Designing a minibinder against Empedobacter Ycf48/Hcf136

How can a small helical protein grip a surface of strands and loops where oily side chains lie among polar ones? It must cover the former while replacing the water it strips from the latter. That is the problem posed by the photosynthesis system II assembly factor Ycf48/Hcf136-like domain-containing protein from Empedobacter, of which this sequence may be one domain. Every structure and binding effect described here is computed, not measured.

Target: MSQIIQKGKELIRINPSNKNEIQYSVNNGENWNRRSLQSDDFSFLLDCGEELLAITKNGKQISYSKNNGENWHRRGVVNSSFNEFHNLTLNGSEILAITDKGLYYSRNKGENWNLRN

Starting binder, 76 residues: SLAEALRNMVSSLAEQELSEEELRKHAKPIMEEVKKLPPEERRRIVENAKGNPELYRIMKEELEKFEREERRRRGQ

Backbone model:
């Protein structure tokens, strides 16, 4: 089960039974409704405050939403140095990613990634 | 701090419903960074896996193995 993100009165998650679907709950997880259905799968969500970030496309892509998971747009993709994003976290003004080739960082919200040494 | 970010990554990984194979795959790069930290920080980060017994076992075993090798190289 992916993380559950709290945004105000809503909870937001990746549907555990359909990785293409973002769901929300307005009753503390008792009922879940579809917020969006995408052609790419989701494997990870990160709440960045002003937007949500996600790992999408079988670990190959970073996507973002400025409306709590309703609309999603591509921000970045894996580069020639690694093949898969596994995990994301905030580190001050940077985003850190664990990848199949080590720890990478982004200073532009997941668009470009460099190896952290 | 990097240690805090790694603790958050471990907690996040512990909450995911992943197979043992997937947990090992995702924990490997985290442990490579954890090994670069002081011993007390390493332990604190691994403790964040306690909510997922499989992940905790994987990370704890890797940490113990690394620390044993580190002692051997230092001649202890």
């Amino acid at each position: 089960m992916s993380q559950i993100i709290q945004k105000g009165k809503e909870l937001i998650r990746i549907n555990p039974s359909n990785k293409n679907e973002i769901q929300y709950s307005v009753n503390n997880g008792e009922n879940w409704n579809r917020r969006s259905l995408q052609s790419d799968d989701f494997s990870f969500l990160l709440d960045c405050g002003e937007e949500l970030l996600a790992i999408t496309k079988n670990g190959k892509q970073i996507s973002y939403s400025k409306n709590n998971g309703e609309n999603w747009h591509r921000r970045g993709v894996v580069n020639s140095s690694f093949n898969e994003f596994h995990n994301l976290t905030l580190n001050g003004s940077e985003i850190l990613a664990i990848t199949d080739k080590g720890l990478y960082y982004s200073r532009n919200k997941g668009e470009n990634w460099n190896l952290r040494n | 701090s990097l240690a805090e970010a790694l603790r958050n990554m471990v907690s996040s990984l512990a909450e995911q419903e992943l197979s043992e194979e997937e947990l090992r795959k995702h924990a490997k790069p985290i442990m490579e960074e954890v090994k670069k930290l002081p011993p007390e920080e390493r332990r604190r980060i691994v403790e964040n896996a306690k909510g997922n017994p499989e992940l905790y076992r994987i990370m704890k075993e890797e940490l113990e193995k690394f620390e044993r090798e580190e002692r051997r190289r230092r001649g202890q």

All mutations are in the binder. Each design is made from and compared with the template, the best sequence so far.

1. What do L2V and S12A, both in the first helix, do to the starting binder? Computed binding is about unchanged, and the template stays. Leu2 only grazes the target, whereas Val2 rests on its Leu103 and Arg116. Ser12 lies against target Phe44, but Ala12 finds no steady partner. The binder shifts, and its gains and losses may roughly cancel.

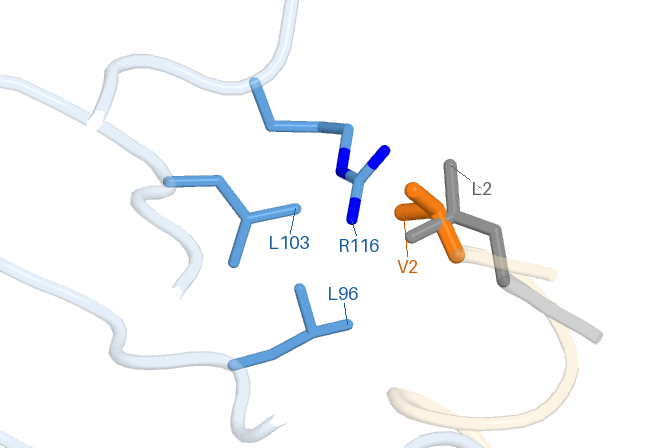
L2V near target Leu96, Leu103 and Arg116, with the old side chain gray, the new one orange and target residues blue. Throughout, dashed lines are the polar contacts of just the one model drawn; the text counts only contacts that most of the models share.

2. How does the first helix respond to N8Q and S12N? The pair is predicted to boost binding and becomes the template. The longer Gln8 settles against target Thr89, which Asn8 hardly reaches. Asn12 keeps the contact with target Phe44 and adds hydrogen bonds to Asn87 and the Leu88 backbone. An amide can both donate and accept, which plausibly suits this polar stretch of strand, though either mutation may contribute.

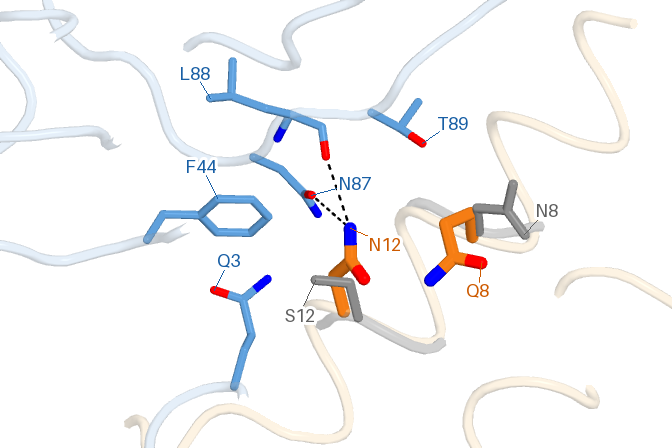
S12N and N8Q with target Gln3, Phe44, Asn87, Leu88 and Thr89.

3. What follows from K25P and E33R in the second helix? Computed binding goes down sharply. Pro25 gives up the lysine's salt bridge to target Glu84, and proline can also strain a helix. Arg33 stays on target Leu103 and gains a hydrogen bond to the Asn117 backbone, but binder Met9 and Asn12 lose their bonds to target Asn87. The template is kept.

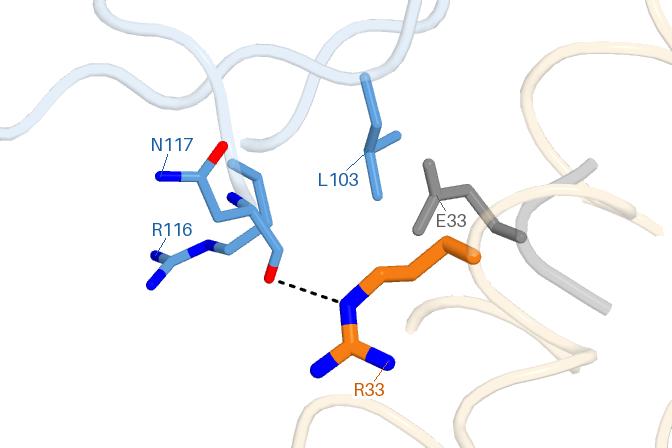
E33R beside target Leu103, Arg116 and Asn117.

4. And if the same helix takes H26A and V34M? These are expected to hurt, so neither is kept. The His26 ring lies against target His86, which the small alanine scarcely touches. Position 34 has no steady target contact either way. Binder Met9 and Asn12 again lose their bonds to target Asn87, suggesting that changes in one helix affect how the other sits.

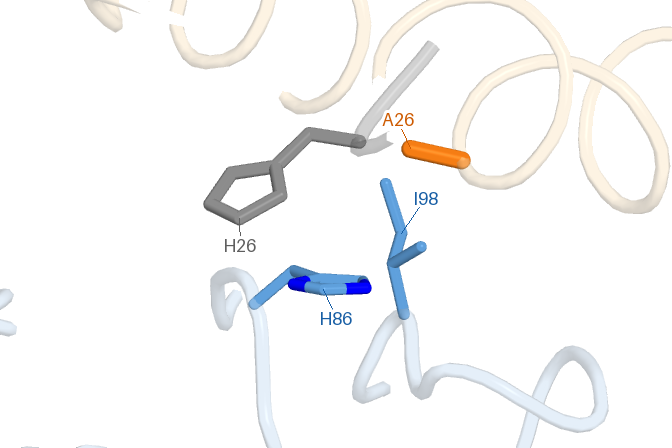
H26A with target His86 and Ile98.

5. What comes of M9Q with K25N, one in each of these helices? The design is predicted to diminish binding greatly and is dropped; its position on the target is uncertain. In the template, Met9 spreads over target Asn87, Thr89, Leu96, Ala97 and Ile98. A polar glutamine probably suits that partly oily patch less well, while Asn25 lacks the charge to pair with target Glu84.

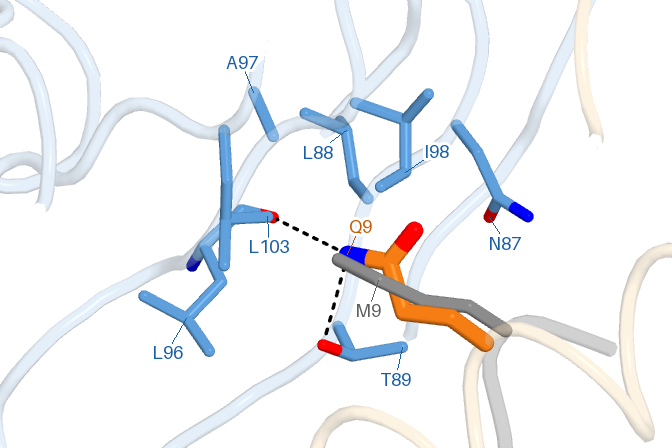
M9Q among target Asn87, Leu88, Thr89, Leu96, Ala97, Ile98 and Leu103.

6. How does the binder fare with A5I in the first helix and E17R in the following loop? Computed binding falls steeply, with no reliable placement, and the template stands. Ala5 only brushes target Thr89 and Leu96, while Glu17 hydrogen-bonds to the backbone of target Met1. Isoleucine might crowd its spot, or a positive charge might sit badly by the target's amino terminus.

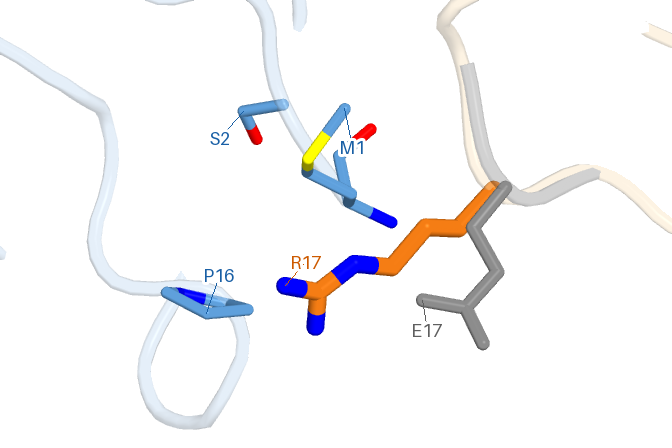
E17R, laid onto the earlier design's pose, with target Met1, Ser2 and Pro16.

7. What is the effect of N12M with K25Y? They are expected to hurt badly and are set aside. Met12 still meets target Phe44 but cannot make the amide's hydrogen bonds to Asn87 and Leu88. Tyr25 trades the salt bridge for bonds to the backbone of target Asp100 and Lys101. The binder shifts, and the new bonds apparently fail to repay the losses.

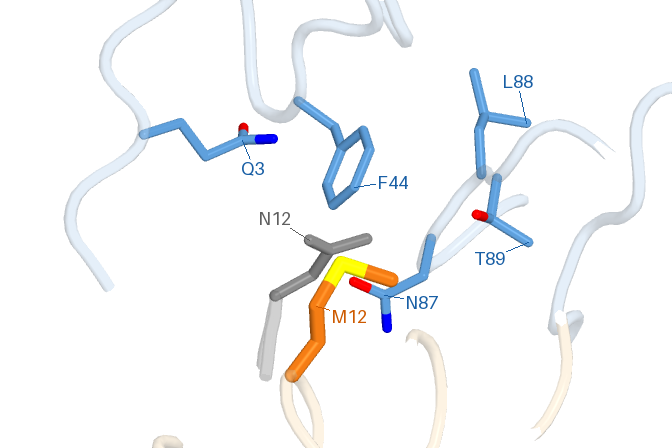
N12M with target Gln3, Phe44, Asn87, Leu88 and Thr89.

8. What about Q16Y in the loop and E33L in the second helix? A large drop in binding is predicted, with no trustworthy arrangement of the complex, so the template remains. There, Gln16 hydrogen-bonds to the backbone of target Ser43, and Glu33 lies on target Leu103. Tyrosine may be too bulky for the loop position, but the leucine could also be responsible.

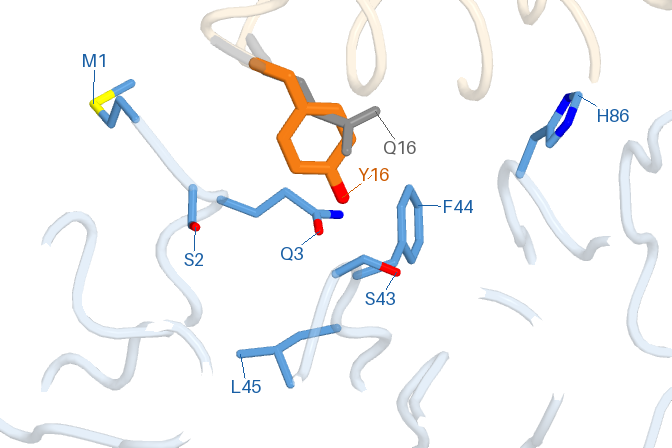
Q16Y, laid onto the earlier design's pose, with target Met1, Ser2, Gln3, Ser43, Phe44, Leu45 and His86.

9. What happens with S1Y at the binder's tip and E15K late in the first helix? Computed binding goes far down, the binder cannot be placed with confidence, and the pair is discarded. Ser1 just skims target Asn91, as Glu15 does target Met1. Such faint contacts do not explain the result, though charge reversal near the target's amino terminus may matter.

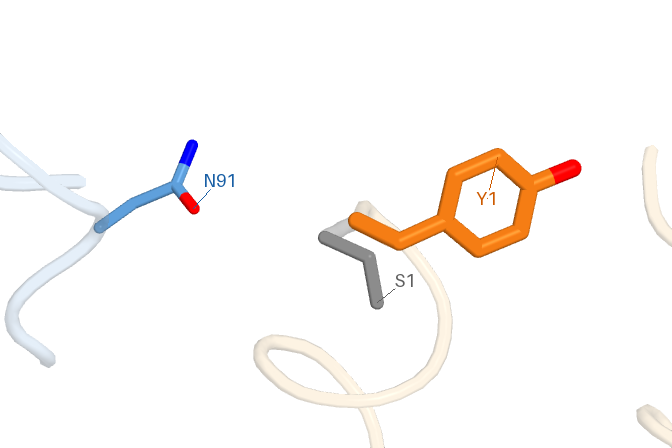
S1Y, laid onto the earlier design's pose, near target Asn91.

10. Where do the neighboring mutations K25R and H26N lead? They are predicted to diminish binding and are not adopted. Arg25 keeps the positive charge yet loses the salt bridge to target Glu84, hinting that side-chain shape matters too. Asn26 lies against target His86 and Ile98, while binder Pro29 slips off that isoleucine.

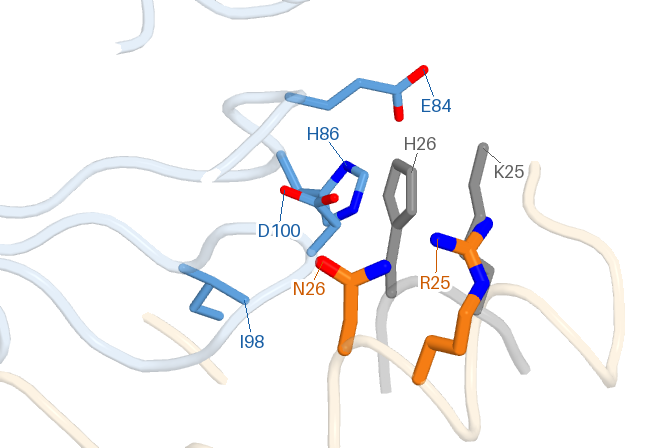
H26N and K25R with target Glu84, His86, Ile98 and Asp100.

11. How does the loop take Q16L and E17D? Computed binding goes up, making this the template. Leu16 exchanges the glutamine's bond to the target Ser43 backbone for close contact with Gln3 and Phe44. The shorter Asp17 loses its bond to target Met1. Covering an aromatic ring with leucine plausibly outweighs those hydrogen bonds, although the mutations are not tested separately.

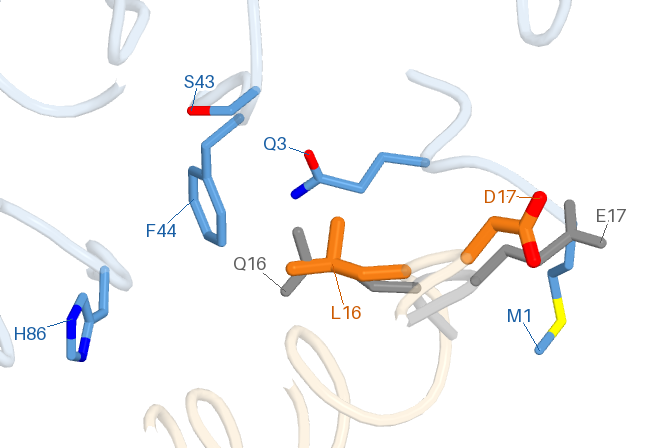
Q16L and E17D with target Met1, Gln3, Ser43, Phe44 and His86.

12. What do N12T in the first helix and L16M in the loop bring? They are expected to hurt considerably, and the template holds. Both new residues touch target Phe44. However, Thr12 lacks the asparagine's hydrogen bonds to target Asn87 and Leu88, perhaps for want of reach, and Met16 loses target Gln3.

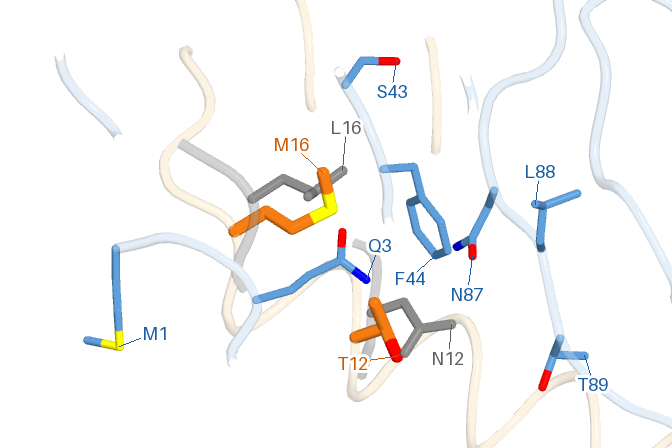
N12T and L16M with target Met1, Gln3, Ser43, Phe44, Asn87, Leu88 and Thr89.

13. What if L16M is paired instead with E67N in the fourth helix? Computed binding goes down, less steeply, and this design is also dropped. Met16 again keeps target Phe44 but misses Gln3. Position 67 has no steady target contact, so methionine is the likelier cause. The comparison suggests that replacing Asn12 adds a cost of its own in the previous design.

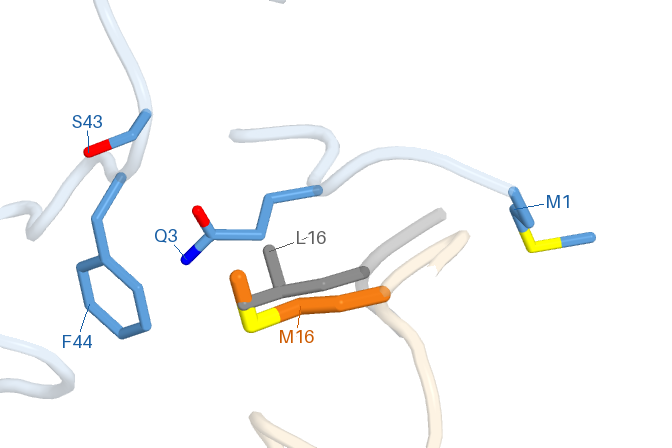
L16M with target Met1, Gln3, Ser43 and Phe44.

14. How do E15Q and E33K, in the first and second helices, play out? The pair is predicted to diminish binding severely and is left behind. Gln15 loses even the glutamate's light touch on the target's first residues. Lys33 leaves target Leu103 for Asn117 and the Arg116 backbone. The binder moves, and Met9 loses target Asn87 and Ala97, possibly the greater cost.

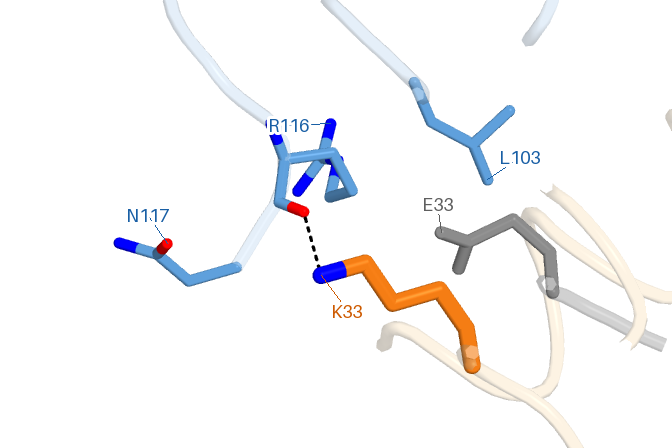
E33K with target Leu103, Arg116 and Asn117.

15. What results from E15W and L16V, where the first helix meets the loop? Computed binding drops heavily, leaving the template in place. Trp15 gains contact with target Met1, but Val16 has no steady partner, where leucine reaches target Gln3 and Phe44. Valine is probably too short, and removing Glu15 may add to the loss.

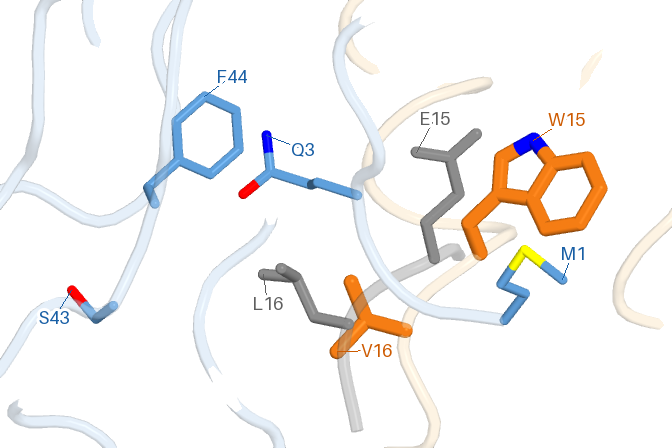
E15W and L16V with target Met1, Gln3, Ser43 and Phe44.

16. What about I30L in the second helix with E62D in the fourth? These are expected to help, and they enter the template. Leu30 rests on target Ile98 just as the isoleucine does, and position 62 has no steady target contact in either form. The contacts do not explain the gain, though leucine generally suits a helix better.

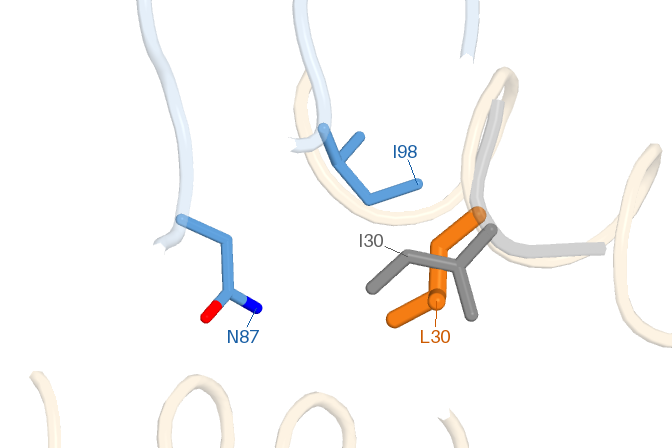
I30L with target Asn87 and Ile98.

17. How does the design fare with L16F in the loop and K25E in the second helix? Computed binding goes down a long way, so both are rejected. Phe16 meets target Phe44 but loses Gln3. Glu25 breaks the salt bridge and puts a negative charge near target Glu84, where repulsion is likely.

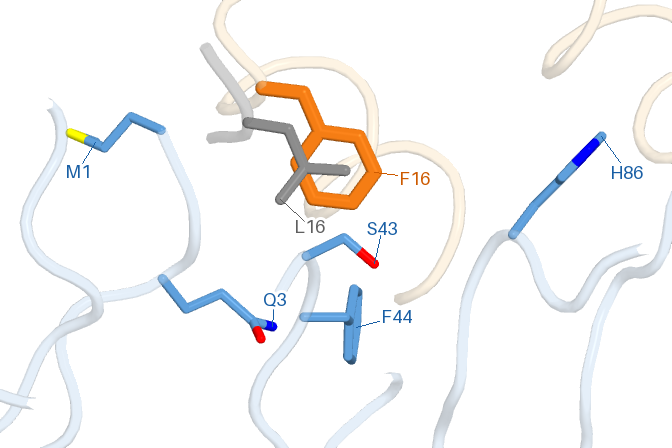
L16F with target Met1, Gln3, Ser43, Phe44 and His86.

18. What do A5M and L13Q do within the first helix? They are predicted to diminish binding greatly and are not carried forward. Met5 gains contact with target Asn91 and Leu96, while Gln13, like the leucine, only grazes target Asn87. These contacts leave the loss unexplained; a polar residue at 13 may disturb the binder's own core.

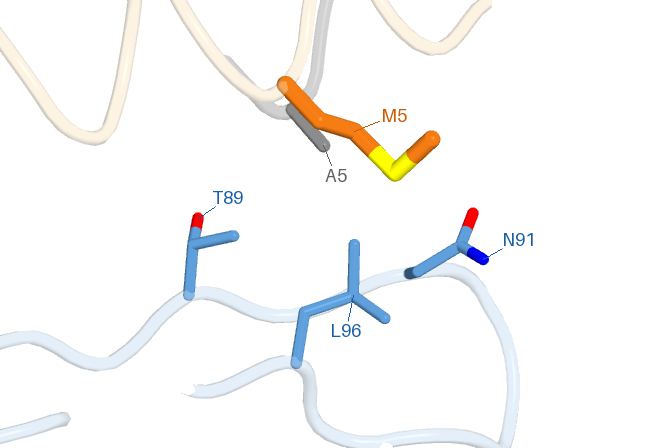
A5M with target Thr89, Asn91 and Leu96.

The best design overall is design 16, carrying N8Q, S12N, Q16L, E17D, I30L and E62D. Its predicted binding is far better than the starting binder's, and its interface is modelled with confidence.

Final binder: SLAEALRQMVSNLAELDLSEEELRKHAKPLMEEVKKLPPEERRRIVENAKGNPELYRIMKEDLEKFEREERRRRGQ

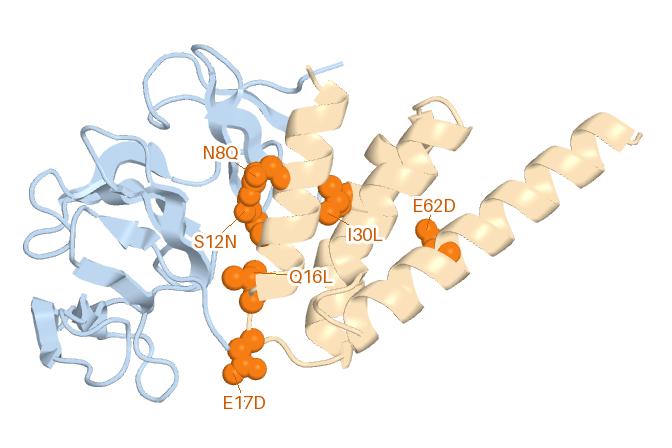
The final complex, with the target pale blue, the binder pale orange and side chains that differ from the start as orange spheres.

What does this target want from a binder? The predictions favor a long, nonpolar Met9 across the target's strands at Asn87 to Thr89 and Leu96 to Ile98, with a backbone hydrogen bond to Asn87. Beside it they favor the amide of Asn12, bonding to target Asn87 and Leu88, and a Leu16 that reaches both target Gln3 and Phe44. On the second helix, they favor Lys25 paired with target Glu84, the His26 ring on target His86, Pro29 and Leu30 over target Ile98, and Glu33 against target Leu103.

The predictions disfavor designs that replace Lys25, even with arginine, remove the amide at 12, or swap Leu16 for valine, methionine or phenylalanine. Designs that enlarge Ala5 or replace Glu15 or Glu33 also fare poorly. Because mutations come in pairs, these preferences are inferences, but new contacts at the rim repeatedly fail to compensate when the hold on target Asn87 loosens.